# Tuning an antibody against an ATP-grasp peptide maturase

The target is an ATP-grasp ribosomal peptide maturase from Streptomycetaceae, or possibly one domain of it. The site combines a helix, neighboring strands and short stretches of loop, and the binder is an antibody Fv. Nothing here comes from an assay: every structure and every effect on binding is a computed prediction.

Target sequence: MFQAKVDKAFDVRVTAVGDRLFGVRIDSPDIDWRHRQNLMTCTPVEVPESVACAVMVYLAELRLIYGAFDFAVTASGDWYFLECNPNGQWAWQPPETVEAIAQAIADQLEKGPDA

Starting antibody: VH: QVQLVQSGAEVKKPGSSVKVSCKASGGSFRNFMIHWVRQAPGQGLEWMGGIIPKLGKTDYNQRFKGRVTITADESTSTAYMELSSLRSEDTAVYYCARGGQHVLLGFVMLYWGQGTLVTVSS VL: DIVMTQTPLSLSVTPGQPASISCRSSQSLAFTKSMTLLHWYLQKPGQSPQLLIYFVSNRLSGVPDRFSGSGSGTDFTLKISRVEAEDVGVYYCMQNLQIPYTFGQGTKLEIK

The predicted pose of the binder on its target:
């Protein structure tokens, strides 16, 4: 839930796998899109470089390879971090995004923990 | 608005422990790293470590070599820093700090507590 | 550990004159080619530290535009175009590229 009021235009889920990030814009009639997920529309979206860098810093601080990040995005293009779920689900996303995420995970497993 | 309120000043003997609290209000607690920074009298700032309460993930400055333990209690929105085996050189003001919700401010220490003076004297 | 070295350690400035503070890191603070993890804090007398500038050059909302940051790699500068009485305090650069996070020694700014 929002701790401070944000003039949100939409939500974005950023799925991070190693150094690869996959953004999905979420348009929902609910202010918390997780409430009724059958009513939302999901569209792949490019993650701005500054946001991508901030996500990578977060992963590095946590020593995580994978994380699901939720953002509220304003009409002016400001991104407000809501939460990070290191076990976040990704299979609900658009088919091409799901395929790309699955491939990124497979690539990480082939590299092993030192890559 | 986010506020961080710390426990009061303490006077401790060498060899003992101190536990400083940092209560957060005015925003989400569990998703943000709570940092601990100390400042000896007349000296600069020294990062001690931090915790992300939701994950229980801690990071420590190895300079303290197992003497520092950082914990968090989500039910009270309170982080704690315990420093053991105290020495006179641990006399300092101890601050807690937190990042902002804007993505670019999440990893900098934006909100600061008022500081807690810990005096270690024999 | 990344060592952060500030110069000068003390600075006495006539009101209205410029001030410049240098910070040098023992290794590059670049995280990517567009993002460098160097920040500036001010600690006014008797107060907690406060953030001024993040990611080298971004002023926090409410920080006067007479403050500016610049630099890259290992060399960074904080400038105050016209020093005012309220700018008195100790300025710290800080890196969060790798743990432990480290601060410079501080630069004490005083008014002549």
């Amino acid at each position: 839930m929002f701790q401070a009021k944000v003039d949100k235009a939409f939500d974005v889920r950023v799925t991070a796998v190693g150094d690869r990030l996959f953004g999905v814009r979420i348009d929902s009639p609910d202010i918390d899109w997780r409430h009724r997920q059958n009513l939302m529309t999901c569209t792949p979206v490019e993650v701005p470089e500054s946001v991508a860098c901030a996500v990578m810093v977060y992963l590095a601080e946590l020593r995580l390879i994978y994380g699901a990040f939720d953002f509220a995005v304003t009409a002016s293009g400001d991104w407000y971090f809501l939460e990070c779920n290191p076990n976040g689900q990704w299979a609900w996303q658009p088919p091409e995004t799901v395929e790309a995420i699955a491939q990124a995970i497979a690539d990480q497993l082939e590299k092993g923990p030192d890559a | 608005q986010v506020q961080l309120v710390q426990s009061g000043a303490e006077v401790k003997k060498p060899g003992s422990s101190v536990k400083v609290s940092c209560k957060a209000s005015g925003g989400s607690f569990r998703n943000f790293m709570i940092h601990w920074v100390r400042q000896a009298p007349g000296q600069g700032l020294e990062w001690m470590g931090g915790i992300i309460p939701k994950l229980g993930k801690t990071d420590y400055n190895q300079r303290f070599k197992g003497r520092v333990t950082i914990t968090a209690d989500e039910s009270t929105s309170t982080a704690y820093m315990e420093l053991s085996s105290l020495r006179s050189e641990d006399t300092a003001v101890y601050y807690c700090a937190r990042g902002g919700q804007h993505v670019l401010l999440g990893f900098v220490m934006l909100y600061w507590g008022q500081g807690t003076l810990v005096t270690v004297s024999s | 550990d990344i060592v952060m070295t500030q110069t000068p350690l003390s600075l006495s400035v006539t009101p209205g004159q410029p001030a410049s503070i240098s910070c040098r890191s023992s290794q590059s603070l670049a995280f990517t080619k567009s993002m460098t993890l160097l920040h500036w804090y001010l600690q006014k007398p008797g107060q907690s530290p406060q953030l001024l500038i993040y990611f080298v050059s971004n002023r926090l909302s409410g920080v006067p535009d007479r403050f500016s940051g610049s630099g890259s790699g290992t060399d960074f500068t904080l400038k105050i175009s016209r020093v005012e009485a309220e700018d008195v305090g100790v300025y710290y650069c800080m890196q969060n590229l790798q743990i432990p996070y480290t601060f410079g020694q501080g630069t004490k700014l005083e008014i002549k």

Numbering is sequential along each chain. Each variant is built on and compared with the reference, the best design so far.

## 1. Light-chain M35I

Problem: What is the verdict on light-chain M35I?

Solution: Strongly detrimental, by prediction. In CDR-L1, the flexible methionine rests against S50 and C53 of the target helix. With the branched isoleucine, the complex cannot be modelled reliably, so the contacts offer no explanation. The starting design remains the reference.

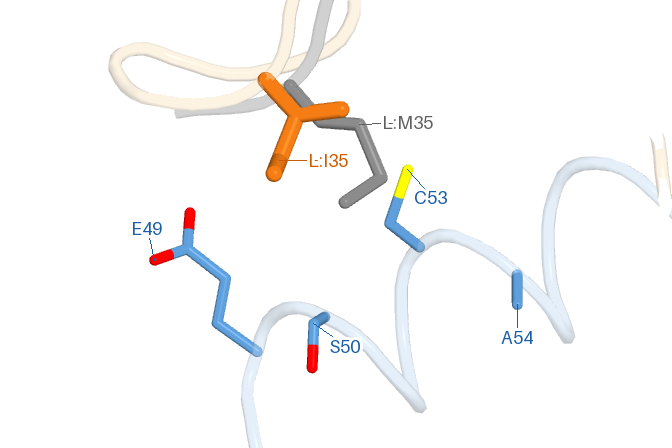
Light-chain M35I, with the old side chain in gray, the new one in orange, and target E49, S50, C53 and A54 in blue. Only one of the repeated predictions is pictured each time, with dashes for its possible hydrogen bonds; the text follows the consensus of the predictions, so the two can differ.

## 2. Heavy-chain G27L and N31Y

Problem: Are heavy-chain G27L and N31Y worth making together?

Solution: Probably not; binding is predicted to fall. In CDR-H1, G27 has no lasting target contact, while N31 hydrogen-bonds to the backbone of target L82 and touches target E83. Both replacements add bulk, but the variant's placement is uncertain and neither can be blamed alone.

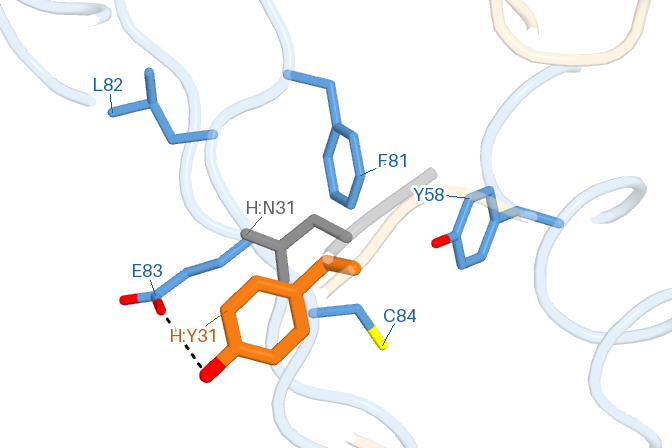
Heavy-chain N31Y beside target Y58, F81, L82, E83 and C84.

## 3. Heavy-chain K57E

Problem: What would you expect from heavy-chain K57E?

Solution: Expect weaker binding. This CDR-H2 lysine lies against target L62, near the positive charge of target R63. Reversing its charge looks attractive on paper, yet no dependable structure emerges to show why it fares worse.

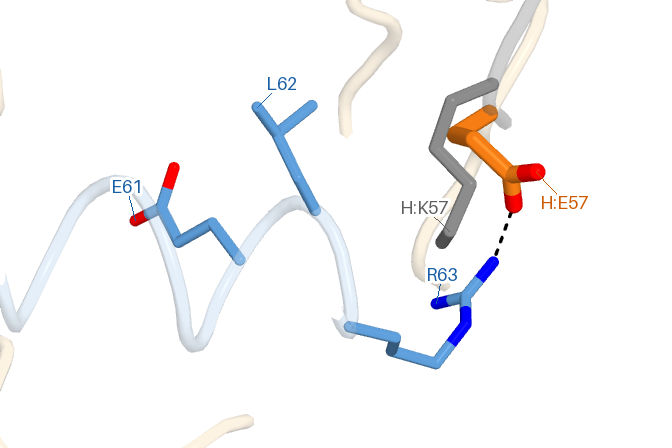
Heavy-chain K57E near target E61, L62 and R63.

## 4. Heavy-chain I52H

Problem: Is predicted binding worse or better with heavy-chain I52H?

Solution: Far better. The CDR-H2 isoleucine packs against target Y58 and L62. Histidine keeps the leucine contact and hydrogen-bonds to the tyrosine, which suggests that this spot rewards a polar partner that can also pack. This variant becomes the reference.

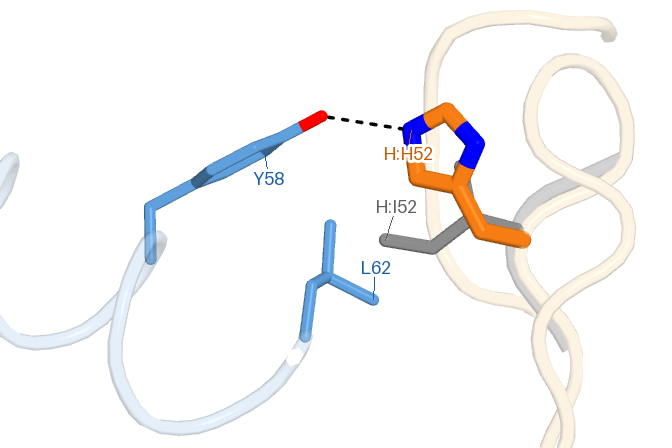
Heavy-chain I52H with target Y58 and L62.

## 5. Heavy-chain N31L

Problem: Would heavy-chain N31L compromise the antibody's hold?

Solution: Unlikely; the predicted hold stays about the same. Leucine gives up asparagine's hydrogen bond to the target L82 backbone, keeps touching target E83 and adds target F81. Elsewhere, heavy-chain R30 gains a salt bridge to target E83, and light-chain M35 meets target A54. Gains and losses may cancel, and the reference keeps asparagine.

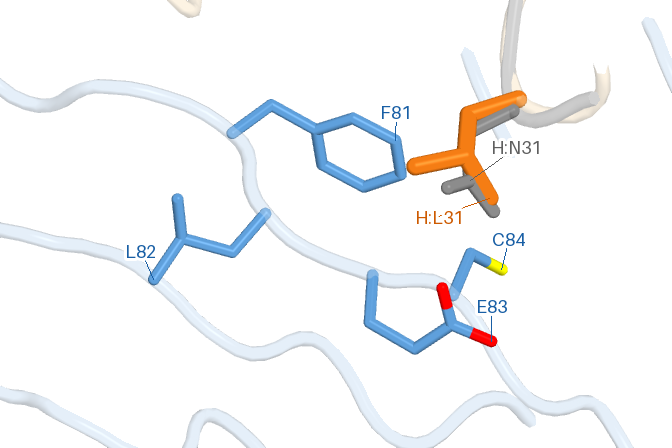
Heavy-chain N31L alongside target F81, L82, E83 and C84.

## 6. Light-chain L37F

Problem: What is the verdict on light-chain L37F?

Solution: Detrimental, with a large predicted loss. Both side chains reach from CDR-L1 to target V57, but their neighbors shift: light-chain F31 trades target A60 for C53, and light-chain T32 loses target C53. The larger ring may crowd the loop against the helix. Leucine stays.

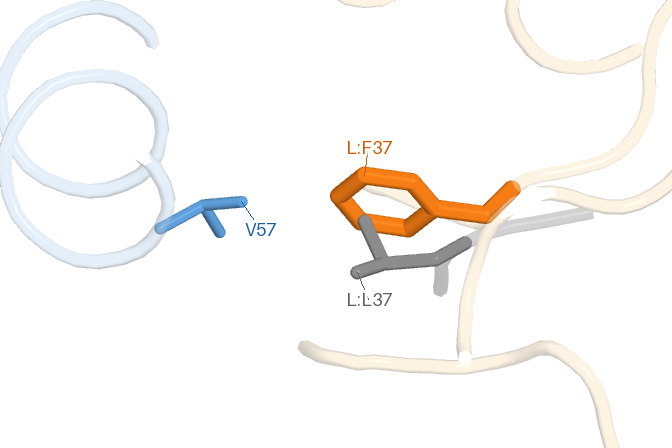
Light-chain L37F next to target V57.

## 7. Heavy-chain H102N and V103Y

Problem: Is it worth combining heavy-chain H102N and V103Y?

Solution: Probably not; predicted binding drops sharply. In CDR-H3, H102 hydrogen-bonds to target D78 and leans on target Y80. Its neighbor V103 nestles among target V51, F71 and W79, pairing backbones with the tryptophan. Tyrosine may be too large for that pocket, but this double mutant yields no trustworthy structure to check.

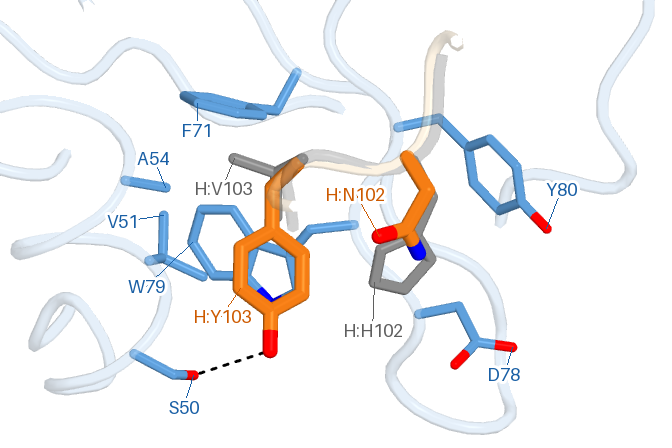
Heavy-chain H102N and V103Y among target V51, F71, D78, W79 and Y80.

## 8. Light-chain M35I and Y101K

Problem: What should we expect from light-chain M35I with Y101K?

Solution: Expect roughly unchanged binding. Isoleucine preserves methionine's contact with target C53, while in CDR-L3 lysine replaces tyrosine's hydrogen bond to target E61 with a salt bridge. M35I fares much worse in variant 1, but either Y101K or the inherited heavy-chain H52 could account for the difference. Neither new mutation is kept.

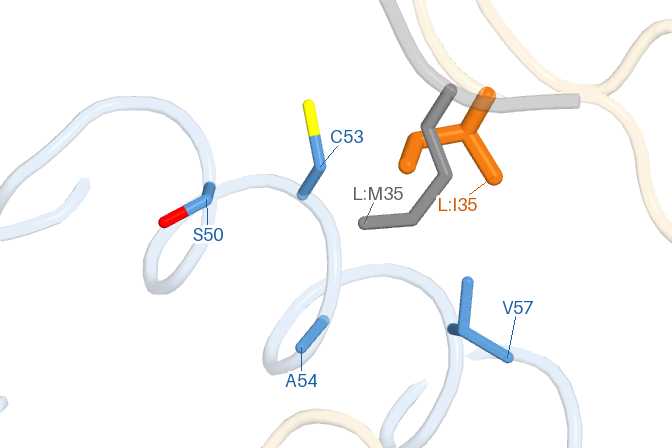
Light-chain M35I beside target S50, C53, A54 and V57.

## 9. Heavy-chain D59Q

Problem: Does heavy-chain D59Q make predicted binding worse or better?

Solution: Neither; it is about the same. The CDR-H2 aspartate forms a salt bridge with target R63. Glutamine instead hydrogen-bonds to that arginine and to the backbone of target E61, so neutral polar contacts can apparently stand in for the charge pair. The reference is unchanged.

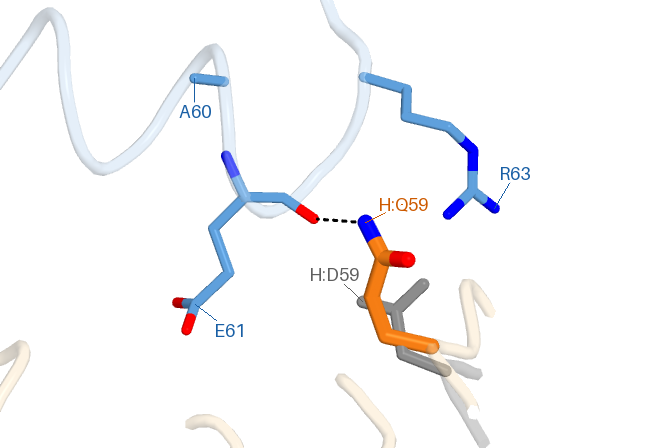
Heavy-chain D59Q with target A60, E61 and R63.

## 10. Heavy-chain H102N

Problem: Would heavy-chain H102N alone loosen the hold?

Solution: Yes, a weaker hold is predicted. Histidine's hydrogen bond to target D78 and its packing against target D78 and Y80 give way to glancing contacts, although heavy-chain V103 picks up target A54. Asparagine seems too small to replace the ring. The steeper fall in variant 7 suggests that V103Y adds harm of its own there.

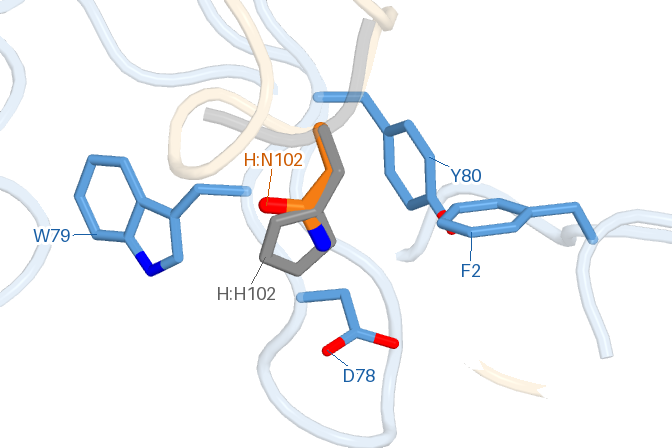
Heavy-chain H102N near target F2, D78, W79 and Y80.

## 11. Heavy-chain T58D

Problem: What is the verdict on heavy-chain T58D?

Solution: Neutral, by prediction. Threonine and aspartate both merely graze target R63 from CDR-H2, and the new charge forms no salt bridge. Heavy-chain Q101 gains a hydrogen bond and packing with target Q3, without evident benefit. Threonine stays.

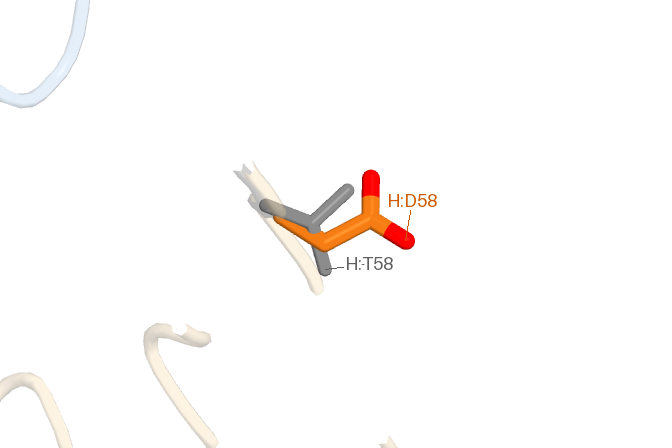
Heavy-chain T58D, with no target residue close enough to draw.

## 12. Heavy-chain T58I

Problem: Is heavy-chain T58I worth it?

Solution: Not for binding; little change is expected. Isoleucine also only skims target R63, while light-chain M35 gains contact with target A54. With charged and hydrophobic replacements faring alike, this position is probably too peripheral to matter much. The reference stands.

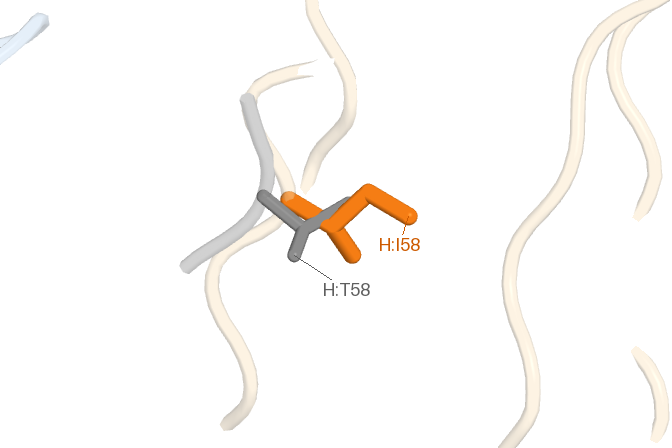
Heavy-chain T58I, with no target residue near enough to appear.

## 13. Heavy-chain G106M

Problem: What would you expect from heavy-chain G106M?

Solution: Expect stronger binding. The CDR-H3 glycine makes no consistent contact, whereas methionine reaches target A54, Y58 and F81. Heavy-chain F107 also gains contact with target L62. The flexible nonpolar side chain probably fills vacant space between helix and strand. This variant becomes the reference, retaining heavy-chain I52H.

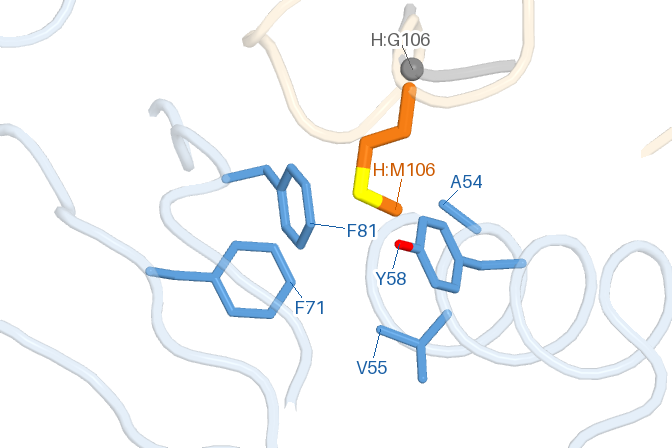
Heavy-chain G106M among target A54, V55, Y58, F71 and F81.

## 14. Heavy-chain K54M and light-chain M35V

Problem: Is predicted binding worse or better with heavy-chain K54M plus light-chain M35V?

Solution: Worse. The CDR-H2 lysine forms a salt bridge with target E83 and hydrogen-bonds to the target C84 backbone; methionine only brushes target C84 and P86. Light-chain V35 still touches target C53.

Meanwhile, heavy-chain N31 switches its hydrogen bonding from target L82 to Y58 and C84, and heavy-chain F107 trades target E61 and L62 for A54. Losing lysine's polar contacts is the likeliest cause, though no variant isolates it. Both mutations are dropped.

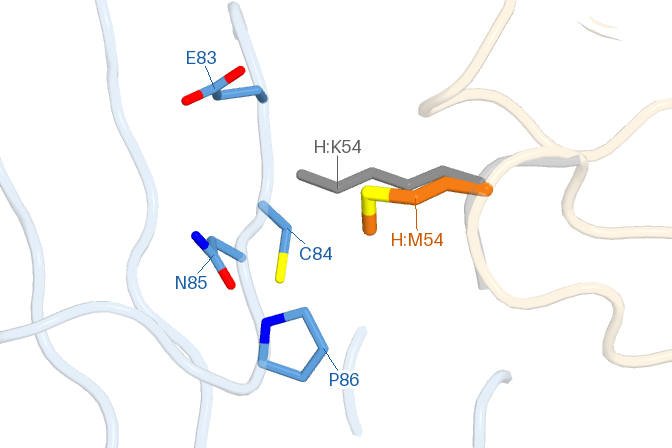
Heavy-chain K54M beside target E83, C84, N85 and P86.

## 15. Heavy-chain G27N

Problem: Would heavy-chain G27N weaken the grip?

Solution: Unlikely; the computed grip is about the same. Where glycine has no stable contact, asparagine hydrogen-bonds through its backbone to target Q3. That bond lies outside the main site and appears to add little, so glycine remains.

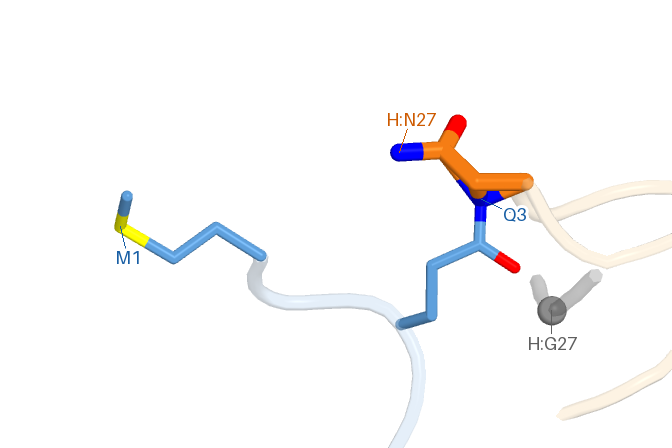
Heavy-chain G27N near target M1 and Q3, with the old binder laid onto the new pose.

## 16. Heavy-chain F32L and F107T

Problem: What is the verdict on heavy-chain F32L with F107T?

Solution: Beneficial, by prediction. In CDR-H1, leucine preserves the contact with target F81. In CDR-H3, phenylalanine touches target Y58, E61 and L62, whereas threonine sits against target V57 and Y58.

Heavy-chain N31 exchanges its bond to the target L82 backbone for bonds to target Y58 and the C84 backbone. Light-chain Y101 loses its packing against target E61 but still hydrogen-bonds to it. Smaller side chains may let the loops settle better, though neither mutation can be credited alone. Both are kept.

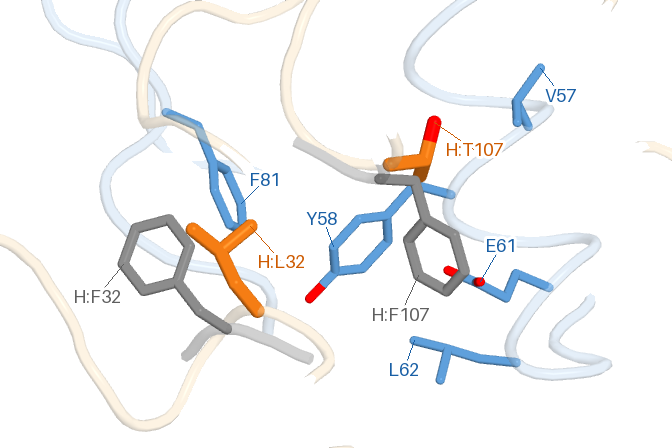
Heavy-chain F32L and F107T with target V57, Y58, E61, L62 and F81.

## What this target wants

Variant 16 is the best design overall, carrying heavy-chain F32L, I52H, G106M and F107T. It is predicted to bind far better than the start, and its interface is modelled with confidence.

Final antibody: VH: QVQLVQSGAEVKKPGSSVKVSCKASGGSFRNLMIHWVRQAPGQGLEWMGGIHPKLGKTDYNQRFKGRVTITADESTSTAYMELSSLRSEDTAVYYCARGGQHVLLMTVMLYWGQGTLVTVSS VL: DIVMTQTPLSLSVTPGQPASISCRSSQSLAFTKSMTLLHWYLQKPGQSPQLLIYFVSNRLSGVPDRFSGSGSGTDFTLKISRVEAEDVGVYYCMQNLQIPYTFGQGTKLEIK

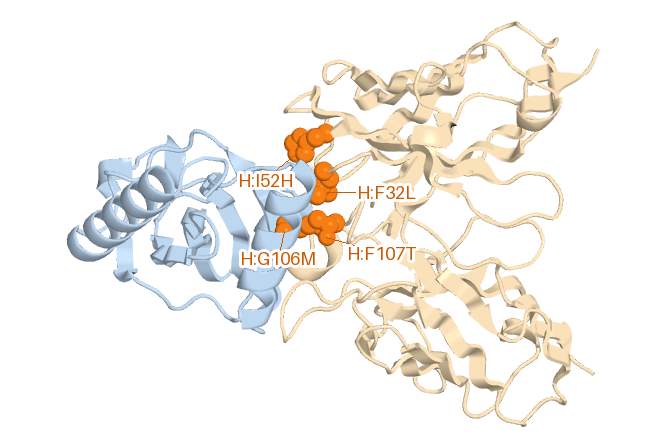
The final complex, with the target in pale blue, the binder in pale orange and side chains that differ from the start as orange spheres.

The predictions favor close attention to target Y58: a hydrogen-bonding histidine at heavy-chain 52, and a flexible hydrophobic residue at heavy-chain 106 that also reaches target A54 and F81. They also favor leucine and threonine, as a pair, over phenylalanines at heavy-chain 32 and 107.

Along the target strands, they favor keeping heavy-chain K54 for its positive charge, H102 for its polar ring and V103 for its compact hydrophobic fit, with heavy-chain Q101 and V103 supplying backbone pairing. Heavy-chain 58 looks tolerant, and heavy-chain 59 accepts aspartate or glutamine opposite target R63.

The predictions argue against aromatic bulk at light-chain 37 and probably at heavy-chain 103. Glutamate at heavy-chain 57 also fares poorly, and branched replacements for light-chain M35 bring no predicted gain in any combination tried.